# Interface variants of a minibinder against a nuclear transport factor 2 family protein

The target is a nuclear transport factor 2 family protein from *Ruegeria*.

Target sequence: MLIDPCQDLSGQEVVQSMVNMGGFMEELIEIGRSFVQAMRERRGLGSVDEMYAENAQSIEAVVPPVRQFRVSKGREAIKGKREDWLASHEIQELEVDGPYVHPPNRFGVRFRAEVIQKATGERMTLREIAVYSVAEGKIVLEEFFMLPN

Starting binder sequence: GAEEKRAYIRELVEAYEALEDEEEAEDLLQRMKKFISNKVKNEDHQLPLAFLAGDFFWAYYNSDDPEEIEAAFERLIDAMFEVVDIEEAEEEAQ

A model of the two together, with the target as the first chain:
């Protein structure tokens, strides 16, 4: 079982904080829910235009031994990277679990995707955790962590 | 084992204290991601570490406050050690 960030706070402390900050917490949750819905509906490219800040950054997952890209800077670079990935992979099944909120301004999402790599026909399961930082109602940072099989 | 994981974390601390340039910083951040992805066995333990890594990575690239960066680093490192202890105890209970 993952250590739930909300469980690292006492139940009383979490409830009291949420009562005092209800509007901010509700906004973060709604942004996360909108993002998760967009992913479930396969609107991942459209969501970059709608939900990401122009200067957003992306920190990619590291898969040994390959280390190709460390940081993508800017919404257009992030969109281009996703376009390239989608051009080379066919998503057969996608599960999007979340949002998991991490106050004050982050949410996490777990992804499980069954994909076919178009060039080889190879079928694979990809599992990742992504963490998104929000400022002024937009995603400003995304960070990916590949999970073990 | 657990001692190998603790040694890995200590190497992260040493690398952070010895940082000289951005290439070294990027390598350190990638080594932190590798710990979370490869050295943590339970997905449920990975998510809290991913949040703390996100806190540190964001601070490192965007904060003007060295104390904020250091605090985020320390929280991440402390949590990494805690996860090693937890997973060692879980294995012994199995």
């Amino acid at each position: 079982m993952l250590i739930d960030p909300c469980q690292d706070l006492s139940g009383q402390e979490v409830v009291q904080s949420m009562v005092n900050m209800g509007g901010f917490m509700e906004e973060l949750i709604e942004i996360g829910r909108s993002f998760v819905q967009a992913m479930r509906e396969r609107r991942g490219l459209g969501s970059v235009d709608e939900m990401y800040a122009e200067n957003a950054q992306s920190i990619e997952a590291v898969v040994p031994p390959v280390r190709q890209f460390r940081v993508s800077k800017g919404r257009e670079a992030i969109k281009g990277k996703r376009e390239d990935w989608l051009a080379s992979h066919e998503i057969q099944e996608l599960e999007v679990d979340g949002p998991y909120v991490h106050p004050p301004n982050r949410f996490g999402v777990r992804f499980r995707a069954e994909v076919i790599q178009k060039a080889t026909g190879e079928r694979m399961t990809l599992r990742e955790i992504a963490v998104y930082s929000v400022a002024e109602g937009k995603i400003v940072l995304e960070e990916f962590f590949m999970l073990p099989n | 084992g657990a001692e190998e994981k603790r040694a890995y974390i200590r190497e992260l601390v040493e690398a952070y204290e010895a940082l000289e340039d951005e290439e070294e910083a990027e390598d350190l951040l990638q080594r932190m991601k590798k710990f979370i992805s490869n050295k943590v066995k339970n997905e449920d333990h990975q998510l809290p570490l991913a949040f703390l890594a996100g806190d540190f990575f964001w601070a490192y690239y965007n904060s003007d406050d060295p104390e904020e960066i250091e605090a985020a680093f320390e929280r991440l490192i402390d949590a990494m050690f805690e996860v090693v202890d937890i997973e060692e105890a879980e294995e012994e209970a199995q």

All structures here are modeled, and every effect on binding is a prediction drawn from them rather than a measurement.

## The loop at target P64 and the face of the sheet

The first step, K34Y in binder helix 2, is predicted to make the binder tighter than the starting design. The lysine has no steady partner, whereas the tyrosine rests against P64 in a target loop. Aromatic rings often pair well with proline, but the pose also shifts and binder K33 loses its hydrogen bond to the backbone of target E60, so the gain need not come from the new contact. This variant becomes the current lead.

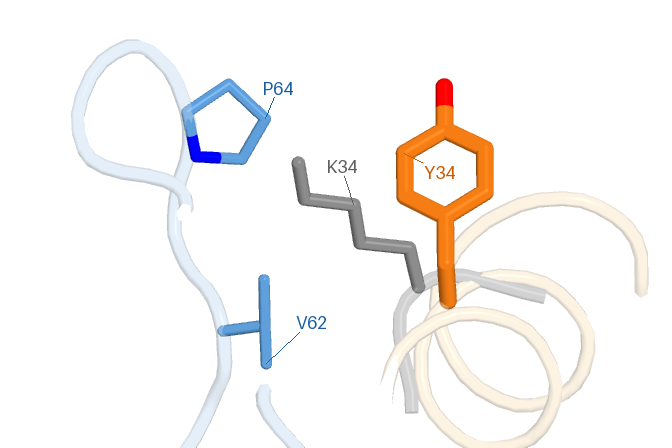
K34Y beside target V62 and P64, with the old side chain in gray, the new one in orange and target residues in blue. The close-ups each come from a single predicted structure, whose polar contacts are dashed; some don't hold up in repeat predictions, and the text doesn't count them.

The next step evaluates L47F in helix 3, and the result is a looser predicted binder than the current lead. The leucine lies against target Y100 and I129; phenylalanine keeps these neighbors and adds G108 and R110. However, binder E43 loses its salt bridge to target R127, and binder D55 its packing against target H102. The larger ring may unsettle the surrounding interface, and L47 stays.

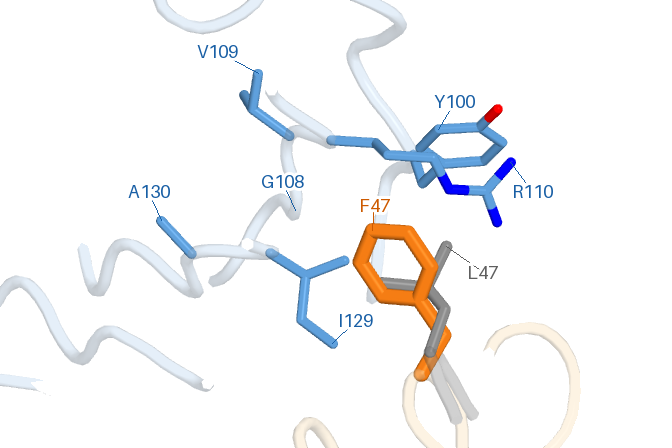
L47F among target Y100, G108, R110 and I129.

With F51L, computed binding comes out far stronger than for the current lead. The helix 3 phenylalanine spans target strand residues Y100, H102, F107, G108 and V131, while leucine confines itself to H102 and V131. A smaller, more adaptable hydrophobic side chain plausibly fits where the ring is crowded, so touching more of the target need not mean fitting it better. F51L is carried forward.

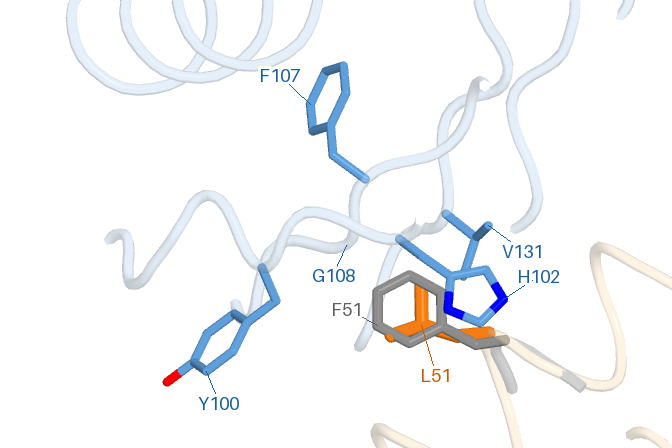
F51L against target Y100, H102, F107, G108 and V131.

D44Y is expected to make the binder looser than the current lead. The aspartate, early in helix 3, forms a salt bridge with target R110, and the neutral tyrosine finds no lasting contact. New interactions appear elsewhere, including salt bridges from binder D27 and E43 to target R67 and R110 respectively, while E43 leaves target L147. These gains apparently fail to replace the original charge pair, and D44 is retained.

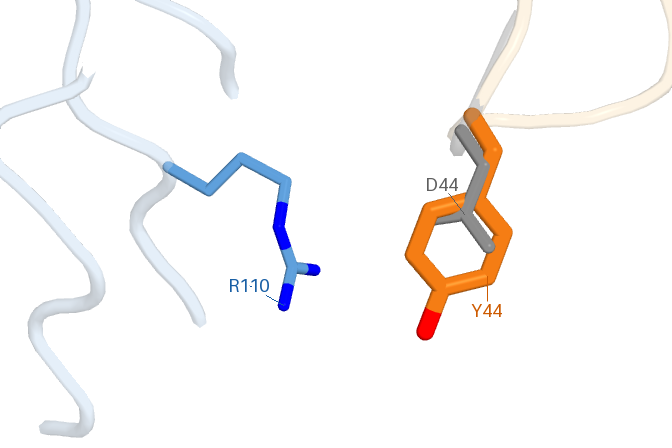
D44Y next to target R110.

## Target F145 and its flanks

Evaluated next is S37V in helix 2, which yields a binder predicted to be about as tight as the current lead. Serine hydrogen-bonds to the backbone of target M146; valine cannot, and instead meets target F145 and L147. Binder Q30 also loses its hydrogen bond to the backbone of target R67, and binder Q46 parts from target L147. Gains and losses seem to cancel, and the lead keeps its serine.

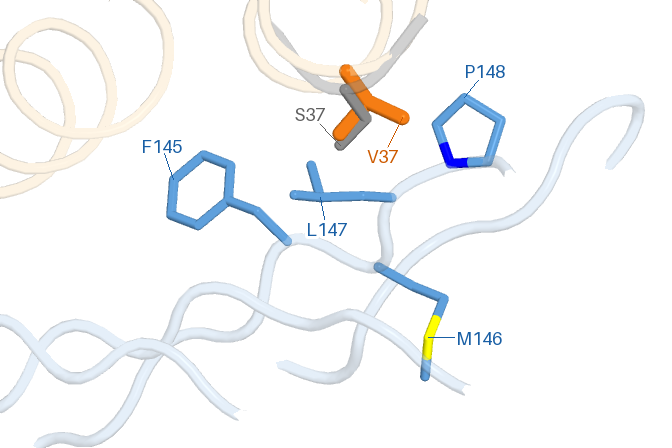
S37V alongside target F145, M146, L147 and P148.

With Q30L, also in helix 2, modeled binding is about equal to that of the current lead. Glutamine touches target V62 and R67 and hydrogen-bonds to the R67 backbone. Leucine gives up that bond but extends along the target loop to Q68 and F69, which looks like an even trade. The edit is not adopted.

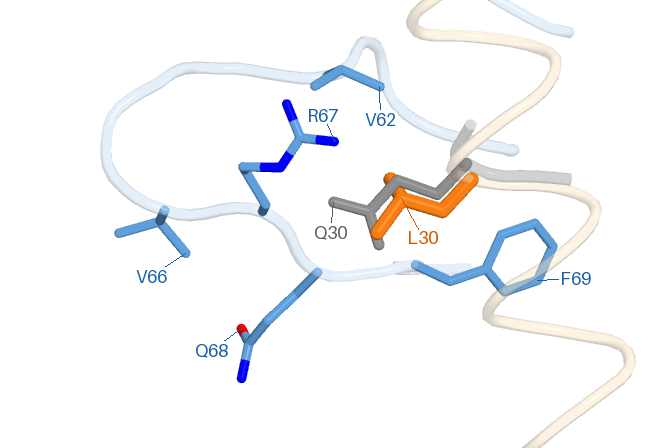
Q30L near target V62, R67, Q68 and F69.

Together, S37V and F57R are predicted to make the binder tighter than the current lead. V37 again exchanges a hydrogen bond for contact with target F145 and L147. In helix 3, F57 only grazes target E143, whereas arginine forms a salt bridge with it and lies along target I59. Binder K33 now also pairs with E143, and binder E43 with target R110, although binder L29 and Q30 lose some loop contacts.

Because S37V alone is neutral on the same lead, the gain probably comes from F57R placing a positive charge beside an acidic residue, though the edits may cooperate. Both enter the lead.

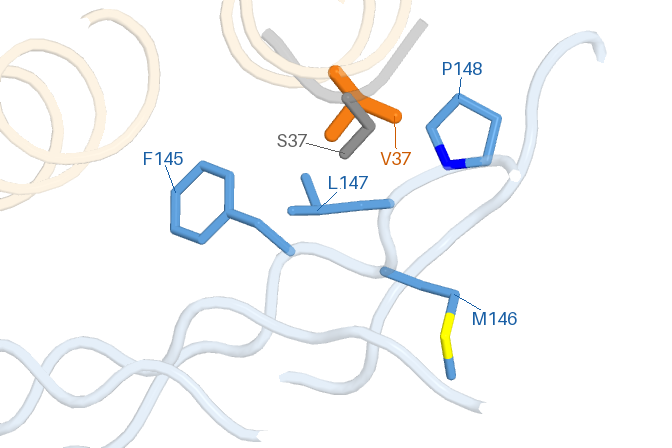
The S37V edit of this pair, with target F145, M146, L147 and P148.

The following step tests A50W, and the resulting binder is computed to be far looser than the current lead. The small helix 3 alanine sits directly against target F145. With tryptophan, the binder cannot be placed reliably on the target, so there are no new contacts to interpret. The simplest inference is that the indole has no room, and A50 remains.

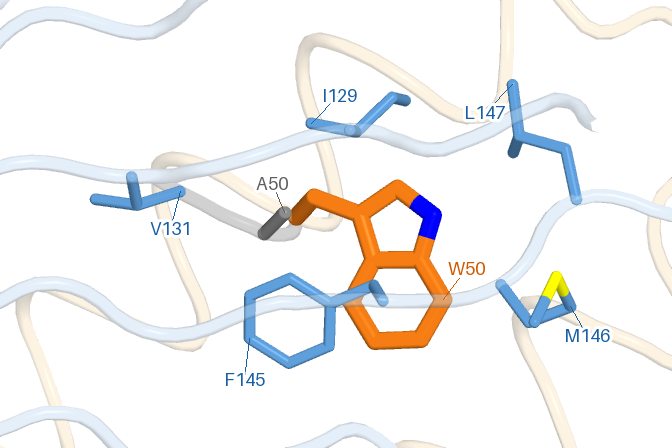
A50W with target I129, V131, F145 and L147.

## Helix 2 along the target loop from V62 to F69

With Y34I, predicted binding comes out level with the current lead. Isoleucine loses the tyrosine's contact with target P64 and makes no steady replacement. The ring therefore seems dispensable, and the earlier benefit of K34Y may owe more to removing lysine, or to the shifted pose, than to touching proline. The lead keeps Y34.

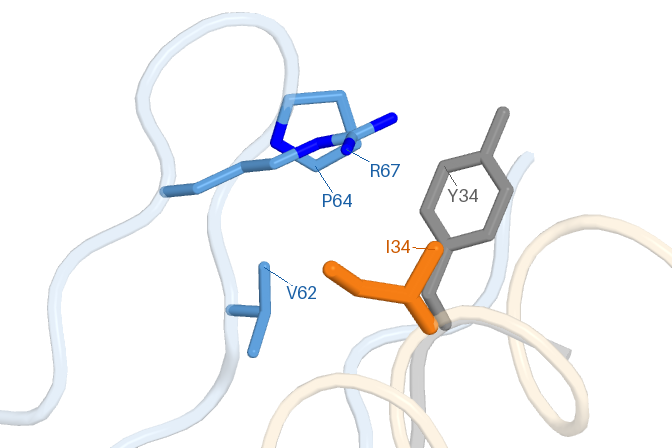
Y34I near target V62, P64 and R67.

E26D is expected to leave the binder neither tighter nor looser than the current lead. Both acidic side chains lean on target F69, so the shorter one appears sufficient. Binder Y34 loses contact with target P64, and binder E43 its salt bridge to target R110, without evident cost. E26 stays in place.

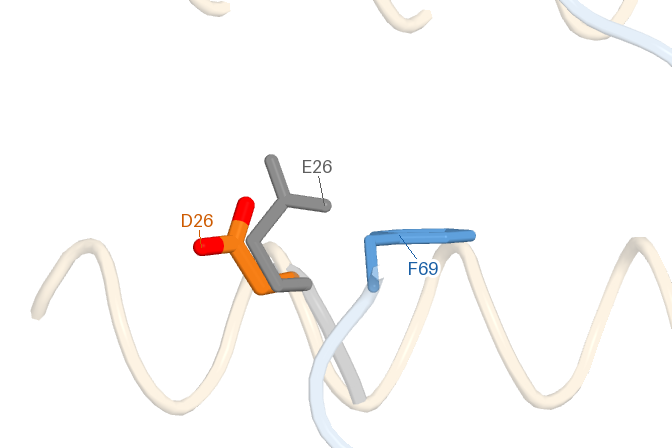
E26D beside target F69.

When Q30I is evaluated, the modeled binder is about as tight as the current lead. In this lead the glutamine contacts target V62 and F69; isoleucine meets R67, Q68 and F69, and binder L29 regains target F69. As with leucine, the loop seems to accept a hydrophobic side chain without rewarding it, and the lead is unchanged.

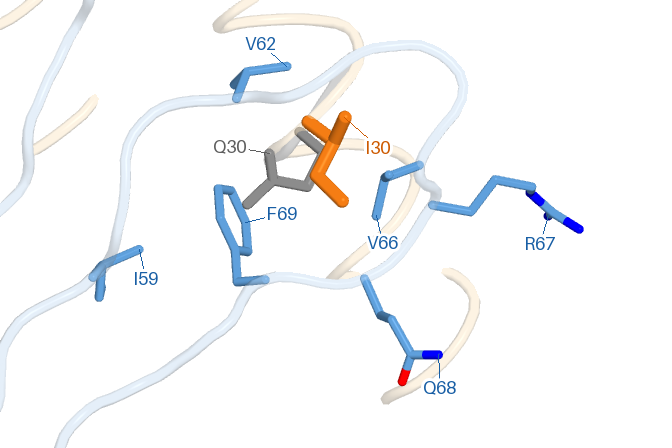
Q30I with target V62, R67, Q68 and F69.

## The surface from target R110 to L147

With E43W in helix 3, computed binding roughly matches that of the current lead. Glutamate forms salt bridges with target R110 and R127 and touches I129 and L147. Tryptophan forfeits the charge pairs but covers the same target residues along with F111 and R112, while binder Q46 returns to target L147. Broader packing may compensate for the lost electrostatics. The edit is not carried forward.

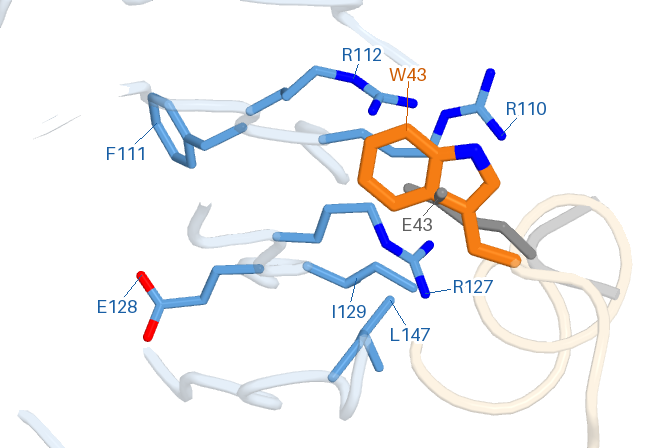
E43W among target R110, F111, R112, R127, I129 and L147.

Q30V combined with A50F is predicted to make the binder far looser than the current lead. Valine keeps target F69 and trades V62 for Q68. Phenylalanine reaches beyond target F145 to I129 and L147, but binder I36 and V37 both lose their contact with F145. Neither edit is tested alone, yet the tolerance of position 30 and the result of A50W point toward bulk at position 50, which may wedge helix 2 away. Both edits are left out.

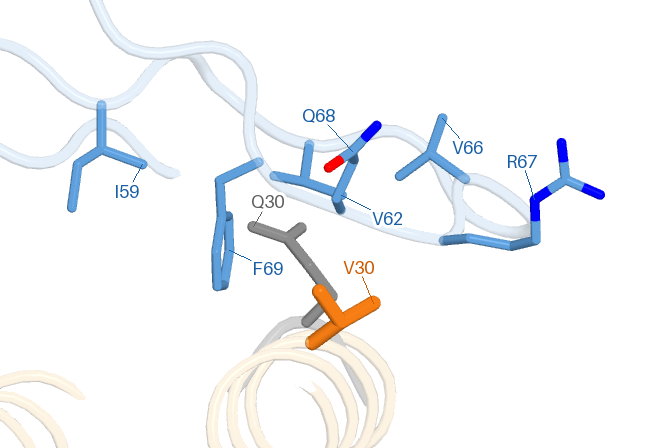
The Q30V edit of this pair, near target V62, R67, Q68 and F69.

Under evaluation next is I36V in helix 2, giving a binder expected to be about as tight as the current lead. Valine is shorter by a carbon but, like isoleucine, reaches target F145. That preserved hydrophobic contact probably explains the tolerance, and the lead retains I36.

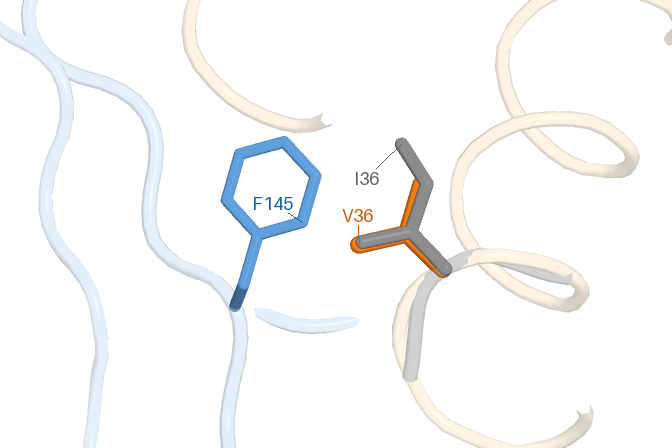
I36V against target F145.

With V37A and E43P together, predicted binding is about equal to that of the current lead. Alanine gives up the valine's packing against target F145 and L147 and only brushes M146, L147 and P148. Proline loses the glutamate's salt bridges, but its backbone hydrogen-bonds to target R110. Binder L47 and R57 gain packing against target G108 and E143 respectively. These adjustments may offset the losses, though the contacts do not fully explain the result. Neither edit is kept.

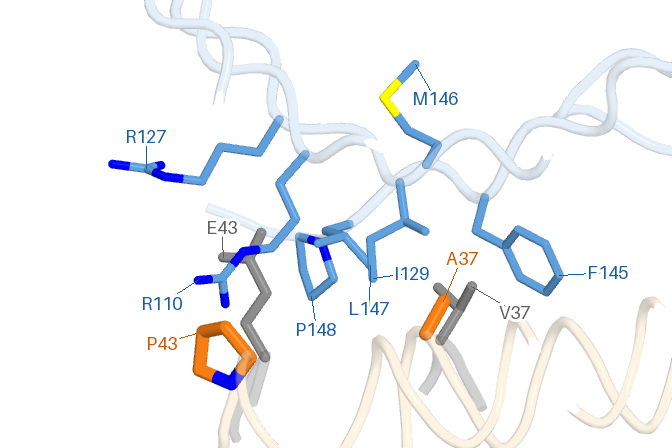
V37A and E43P with target R110, R127, I129 and F145 through P148.

## The interface as a whole

The best design overall carries K34Y, S37V, F51L and F57R, and is predicted to bind far more tightly than the starting design.

Final binder sequence: GAEEKRAYIRELVEAYEALEDEEEAEDLLQRMKYFIVNKVKNEDHQLPLALLAGDFRWAYYNSDDPEEIEAAFERLIDAMFEVVDIEEAEEEAQ

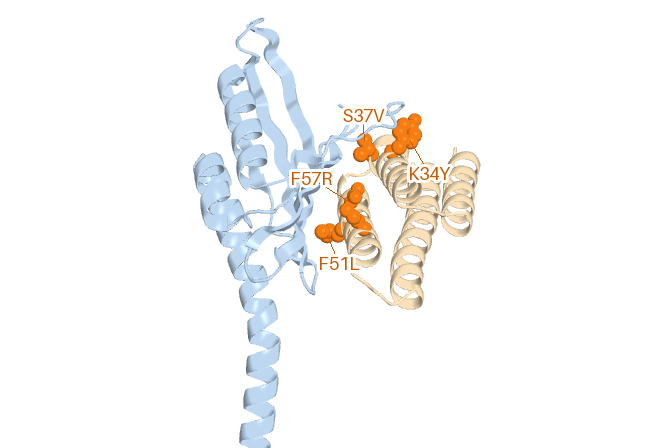
The final complex, with the target in pale blue, the binder in pale orange and the side chains that differ from the start as orange spheres.

The predictions favor modestly sized hydrophobic side chains where helix 3 crosses the target's sheet. Binder L47 lies against target Y100 and I129, binder L51 against target H102, F107 and V131, and binder A50 against target F145, which I36 and V37 also reach from binder helix 2.

Around this center they favor complementary charges, most clearly binder D44 opposite target R110 and binder R57 opposite target E143. Binder K33 engages the target backbone and E143, binder D55 engages target H102 and R106, and binder W58 covers target R106, S133 and V140, although no step tests these positions. Binder positions 26, 30, 36, 37 and 43 accept at least some substitutions with little predicted effect, and position 34 does as well with isoleucine as with tyrosine.

The modeled results argue against lysine at binder position 34, against losing the acid at 44, and against aromatic bulk at 47 and especially at 50 and 51, where compact side chains appear to fit this target best.